The binder covered a surface where helices, strands and loops meet on a MarR family winged helix-turn-helix transcriptional regulator from Stomatobaculum. Valines form a hydrophobic patch there, with tyrosines, lysines and arginines around it.

Target sequence: MKELNERNIKRMMDAMYLAKRIWELQPELPDGISSTEMHVLDAVVELSAVKKAVYVSDIAAALKLPRPGITRAVKVITQRGYFEKETDDKDRRYVAVRLSEAGRRFYEEHDRDYFAGLKAKLSGIDASDAETMIACIEKIYALLHGCEEEGKR

Starting minibinder, 65 residues: SAELYRIRRELDSRIDRLLERIEETKEEMEENGATPELDARLDTLEDMQFELSDMLRETDAAIAQ

A model of the two together, with the target as the first chain:
């Protein structure tokens, strides 16, 4: 296993900064929904297929994003009428999230077009390169997140 | 952990009070009709309920570990 050198590290960090700018190049969505909110919508749809109830912690784990940002996105999406908050039948203290009927229609209308547009723009990237990129980013996140936790004073 | 159970009890108490206020607000809306003020109050209370509910789940998960 070859160790990273200073040049590799610098190039990797420059690429992460560019990735932030690439995120800003994503297409706008109707009703002023942000890309983050679309990804939260998508996560709830996917989680609802395999879980009886979806909570903020489930969404945060799926997206690897901090819970406060997810809570904020859920609030905005709910205000747009696309999510409903659902009290647990057995304990009203627990509040889950689900897609409303309006949210389901919005998702079905726009999900395909949003991701098809990305697929078309990214057609020069093959699946194996995409998987490698994802794996590397996740590994970097885990390493730096662990260092951050240990380095806090 | 005694501290986690104390936090859970505080969250339970706060949620119970919020649920009561939510019901009272909904009853007022049914009796007197919805107003912008009642809609805003209900929205604020339900947002607080959602946040406290999330904290309760996190506390329960920590106790179970």

The binder's second helix made most of the starting contacts, setting F50 among the target's valines and S53 against the backbone of target R93 and V95. Its first helix met the target loop carrying R92, R93 and Y94. All structures and binding effects here were computed rather than measured, and may be mistaken.

## Variant 1: R57Y

Variant R57Y showed a large predicted gain in affinity over the start and became the running best. The arginine, on the binder's second helix, had rested against target Y55 and Y94. Tyrosine kept those neighbours, reached target S57 and hydrogen-bonded to target D58. Binder D54 also gained hydrogen bonds to target S57 and the V56 backbone, while binder F50 lost touch with target T71. The added polar contacts probably contributed to the gain.

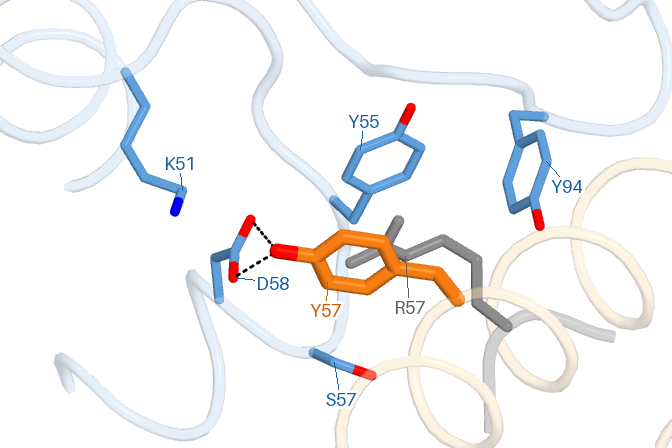
R57Y, with the old side chain in gray, the new one in orange, and target K51, Y55, S57, D58 and Y94 in blue. Here and below, any dashes link polar atoms that lie close in one sampled model; some don't hold up in repeat predictions, and the text doesn't count them.

## Variant 2: L19Q

The predicted affinity of L19Q came out far behind the running best. The leucine, on the binder's first helix, had leaned on target R92, and with glutamine the binder could not be placed reliably. A polar amide may be a poor partner for the hydrocarbon stem of that arginine.

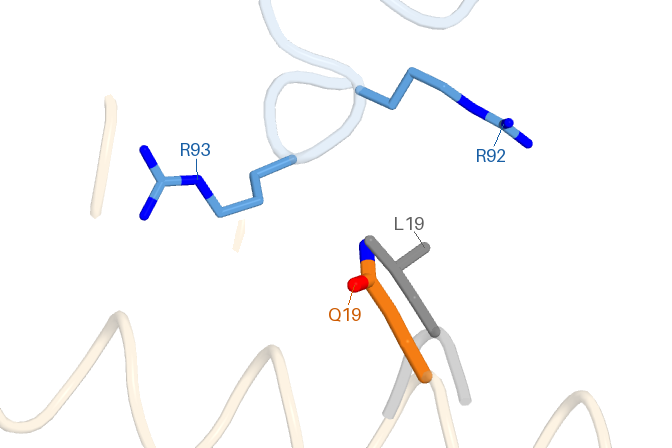
L19Q beside target R92 and R93.

## Variant 3: S53Y, D54F, M55Q

With S53Y, D54F and M55Q, the binder was expected to bind far worse. Binder S53 and D54 had both hydrogen-bonded to the target backbone, and D54 had formed a salt bridge with target R67, which binder M55 only grazed. No dependable complex emerged. Replacing short polar side chains with aromatic rings plausibly cost bonds and caused crowding, though the three effects could not be separated.

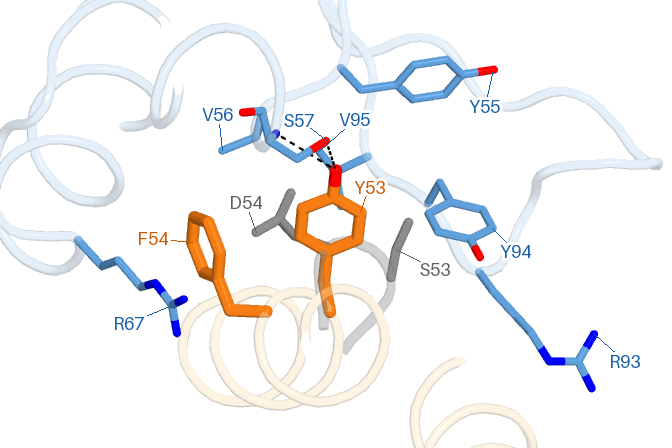
S53Y and D54F among target Y55, V56, S57, R67, R93, Y94 and V95.

## Variant 4: Y57F

Variant Y57F brought a large loss in computed affinity, and its position on the target was uncertain. Phenylalanine kept the ring but lacked the hydroxyl, the only part of the tyrosine side chain able to hydrogen-bond to target D58. This suggested that an aromatic ring alone was not enough here.

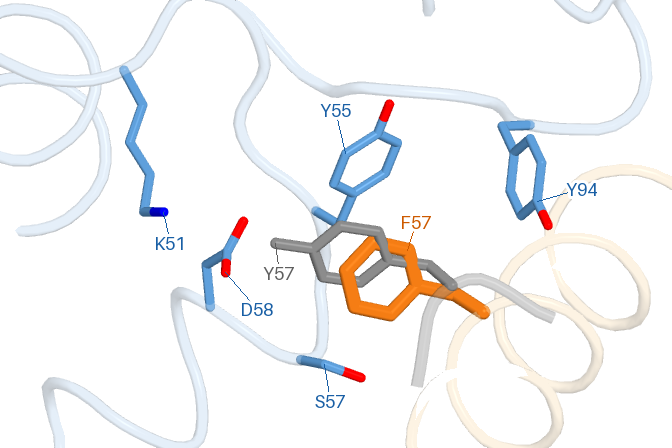
Y57F near target Y55, S57, D58 and Y94.

## Variant 5: E51D

Set against the running best, E51D fell far behind in predicted affinity. The glutamate had only brushed target R67 and T71. The shorter aspartate formed a salt bridge with target K75, but binder D54 lost its hydrogen bond to the target V56 backbone and its close fit against target S57. Those losses may have outweighed the new charge pair, and aspartate is also less favorable in a helix.

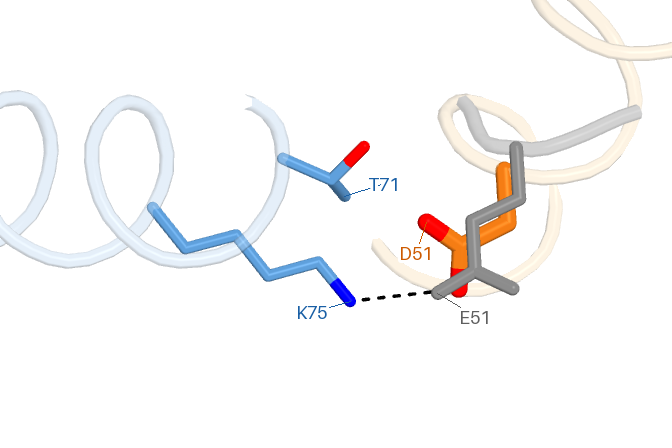
E51D with target T71 and K75.

## Variant 6: E23L, D47E, E58Q

With E23L, D47E and E58Q, the binder was predicted to bind about equally well, so the running best stood. Binder position 23 made no lasting target contact in either form. Binder E47 kept the salt bridge to target K75 but not to K85, and binder Q58 held target R67 by a hydrogen bond in place of a salt bridge. The lost charge pairs seemed dispensable, unless the mutations offset one another.

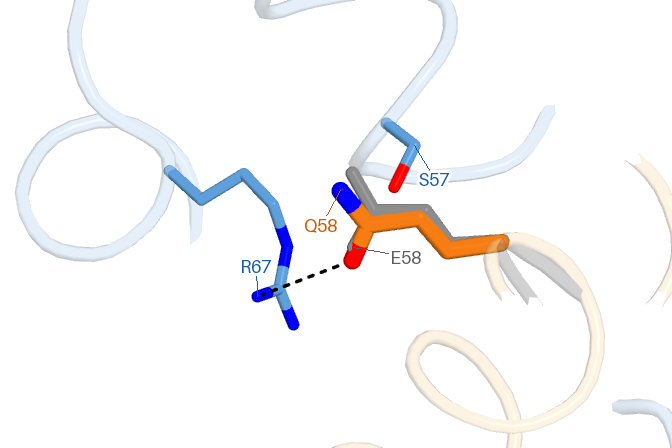
E58Q beside target S57 and R67.

## Variant 7: F50W

Variant F50W registered a loss in modelled affinity. The phenylalanine had nestled among target V56, V74, K85, V95 and V97. Tryptophan kept most of these and reached target T78, but gave up V56, while binder D54 fitted less closely against target S57. The larger ring probably suited the hydrophobic patch in chemistry but not in shape.

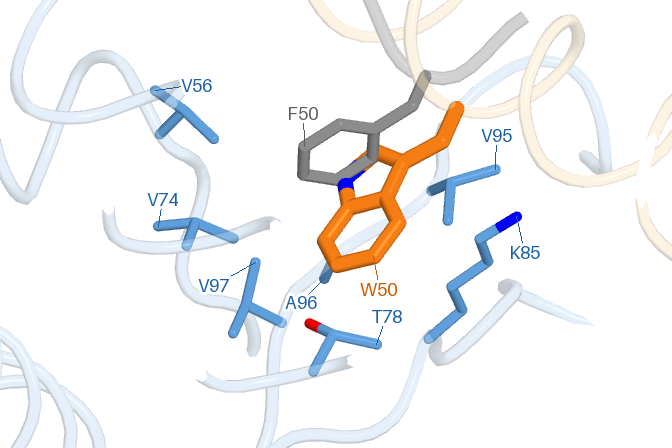
F50W among target V56, V74, T78, K85, V95 and V97.

## Variant 8: S53W

The computed affinity of S53W trailed the running best by a wide margin, and no trustworthy binding arrangement was found. Serine had lain against target Y94 and V95 while hydrogen-bonding to the backbone of target R93 and V95. So close an approach likely left no room for a ring, which would also fit the result for the variant containing S53Y.

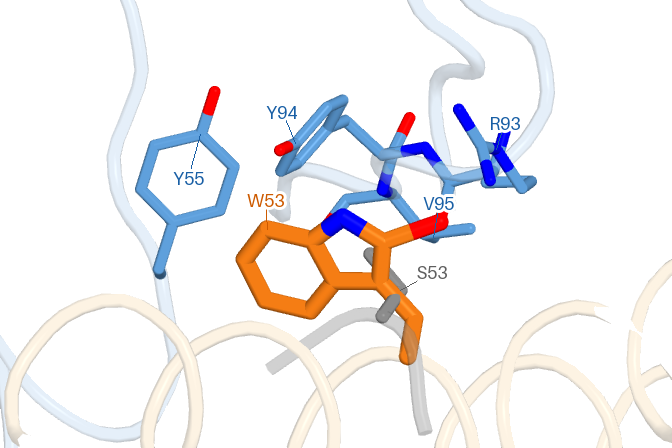
S53W with target Y55, R93, Y94 and V95.

## Variant 9: D60L

Once D60L was made, the binder was expected to bind worse. Aspartate had hydrogen-bonded to target Y94, whereas leucine merely lay against it. That tyrosine also lost its hydrogen bond with binder R8 and its contact with binder Y57. Its hydroxyl appeared to favor a polar partner at binder position 60.

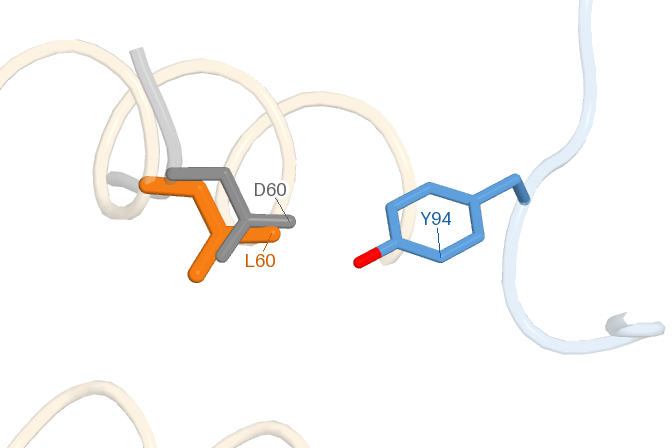
D60L beside target Y94.

## Variant 10: L19Q, D54M, D60I

Combining L19Q, D54M and D60I gave a large predicted loss in affinity, with no reliable placement of the binder. Methionine could not reproduce the polar bonds from binder D54 to target V56, S57 and R67, nor isoleucine the bond from binder D60 to target Y94. However, L19Q alone had already caused a large drop, so the cost of the other two remained unknown.

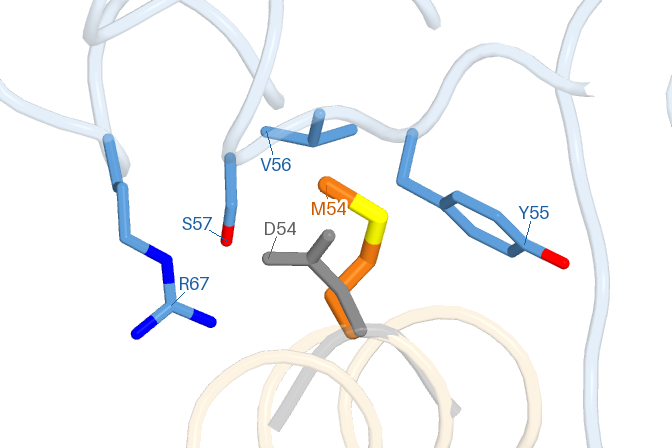
D54M, laid onto the earlier design's pose, with target Y55, V56, S57 and R67.

## Variant 11: L56V

In predicted affinity, L56V came out far behind the running best, which still carried only R57Y. Binder L56 had pressed against target R93 and Y94, and the variant gave no convincing complex. Valine is shorter and less suited to a helix, so it may have supported this target loop less well.

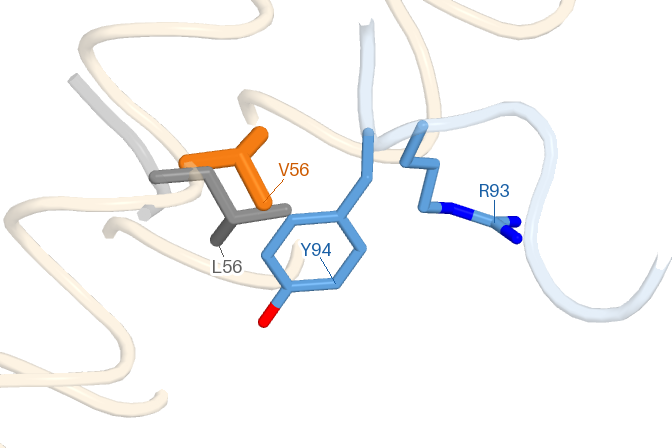
L56V next to target R93 and Y94.

## Variant 12: E58M

With E58M, the binder was predicted to bind better, and the mutation was carried forward. Glutamate had formed a salt bridge with target R67. Methionine stayed against that arginine and also reached target S57, while binder E51 took over the salt bridge. Binder Y57 lost contact with target Y94. The gain may have come from adding nonpolar contact while R67 still had an acidic partner.

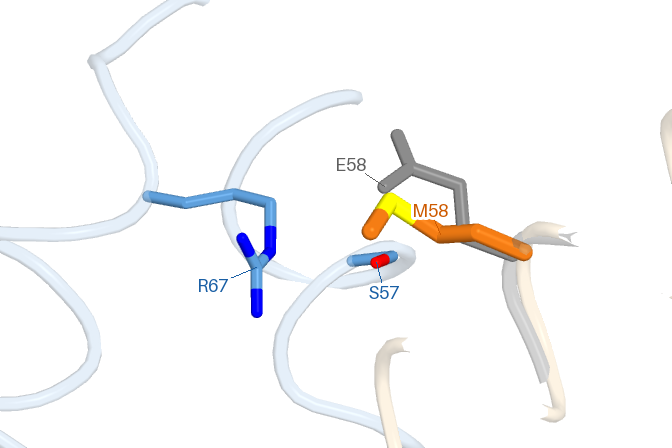
E58M with target S57 and R67.

## Variant 13: D12H, L19I, A61E

The variant with D12H, L19I and A61E showed a gain in computed affinity and became the running best. Binder H12 lay against target R93, whose salt bridge passed from binder D12 to D16. Binder I19 preserved the contact with target R92, and position 61 had no persistent target contact before or after.

Binder R8 no longer sat near the like charge of target R93, though it lost its hydrogen bond to target Y94, and binder Y57 lost contact with target S57. A better charge arrangement around R93 could explain the gain, but no single mutation could be credited.

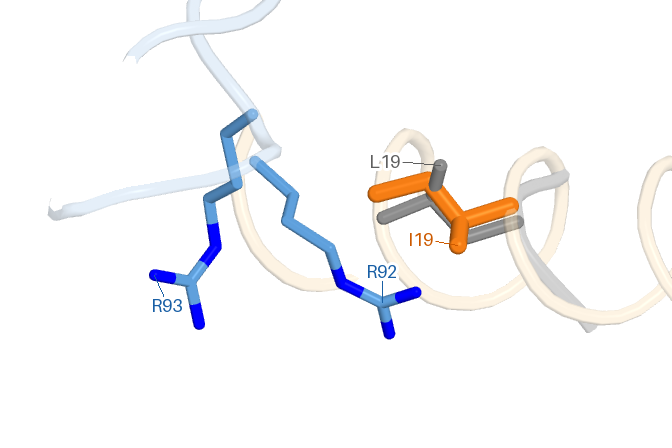
L19I beside target R92 and R93.

## Variant 14: E23P, L56V, Y57N

The predicted affinity of the E23P, L56V and Y57N variant came out behind the running best. Binder V56 touched target Y94 but no longer R93, and binder N57 kept target Y55 but lost D58. Proline, which tends to disrupt helices, replaced a glutamate that had skimmed target R92. Binder E61 also came near the like charge of target D58, and binder D47 lost its salt bridge to target K85.

Any of these changes could have contributed. The contacts did not explain why the loss was milder than for L56V or Y57F alone in the earlier design.

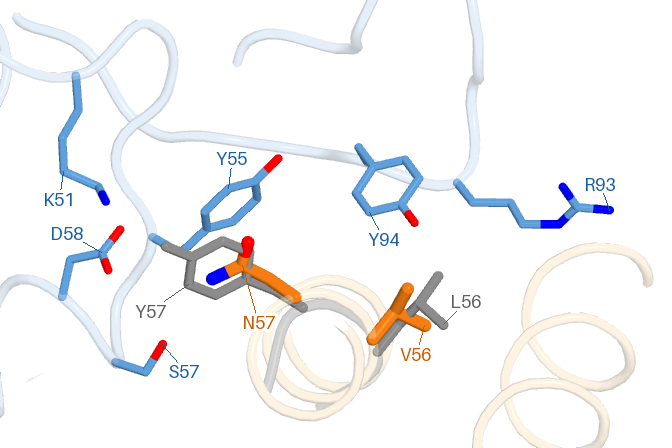
Y57N and L56V among target Y55, S57, D58, R93 and Y94.

## Variant 15: M55W

With M55W, the binder was expected to bind about as well as before, and the mutation was not kept. Tryptophan made fuller contact with target R67 than methionine had. That arginine was already engaged by binder E51, D54 and M58, so another neighbour perhaps had little to add.

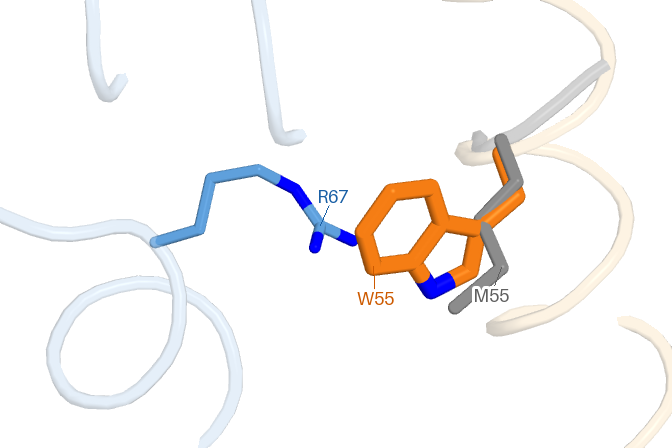
M55W beside target R67.

## Variant 16: H12Y

Variant H12Y showed essentially no change in predicted affinity, and histidine stayed. Both side chains rested on target R93, suggesting that either flat ring could serve against the arginine.

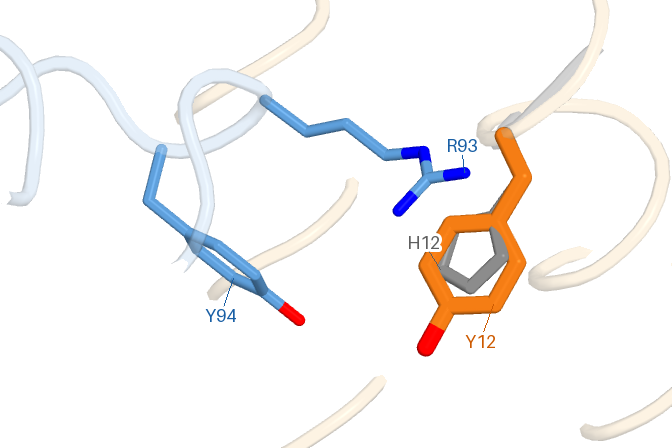
H12Y near target R93 and Y94.

## The resulting design

The best design overall was variant 13, which carried D12H, L19I, R57Y, E58M and A61E. It was predicted to bind far better than the start, and its interface was modelled with confidence.

Final sequence: SAELYRIRRELHSRIDRLIERIEETKEEMEENGATPELDARLDTLEDMQFELSDMLYMTDEAIAQ

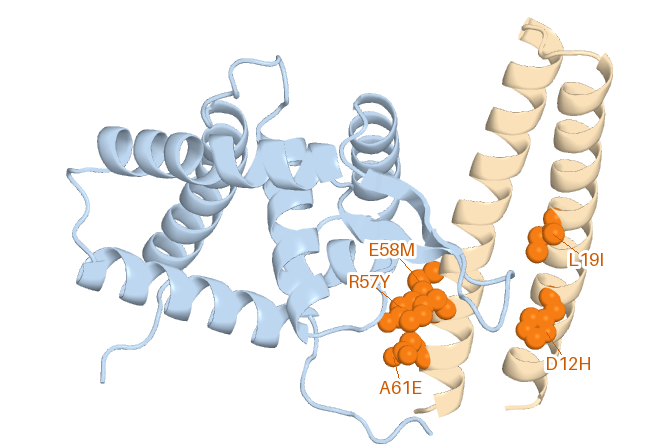
The whole final complex, with the target in pale blue, the binder in pale orange, and side chains that differ from the start as orange spheres.

## What the target wants from a binder

The predictions favored an interface carried by the binder's second helix. They preferred phenylalanine at 50 for the target's valine patch, a small hydrogen-bonding serine at 53 for the backbone of target R93 and V95, leucine at 56 against target R93 and Y94, and tyrosine at 57 to bond with target D58. Methionine at 58 suited target S57 and R67, with binder acids nearby, and aspartate at 60 suited target Y94. Binder D54 looked central through its bonds to target V56, S57 and R67, although it was never mutated alone.

On the binder's first helix, the predictions favored a hydrophobic leucine or isoleucine at 19 against target R92, and accepted histidine or tyrosine at 12 against target R93.

They argued against extra bulk at binder positions 50 and 53, shorter side chains at 51 and 56, glutamine at 19, and removing the hydrogen-bonding groups at 57 and 60. Despite the target's many basic residues, an added salt bridge did not ensure better predicted binding, and close fit with well-placed hydrogen bonds appeared to matter more.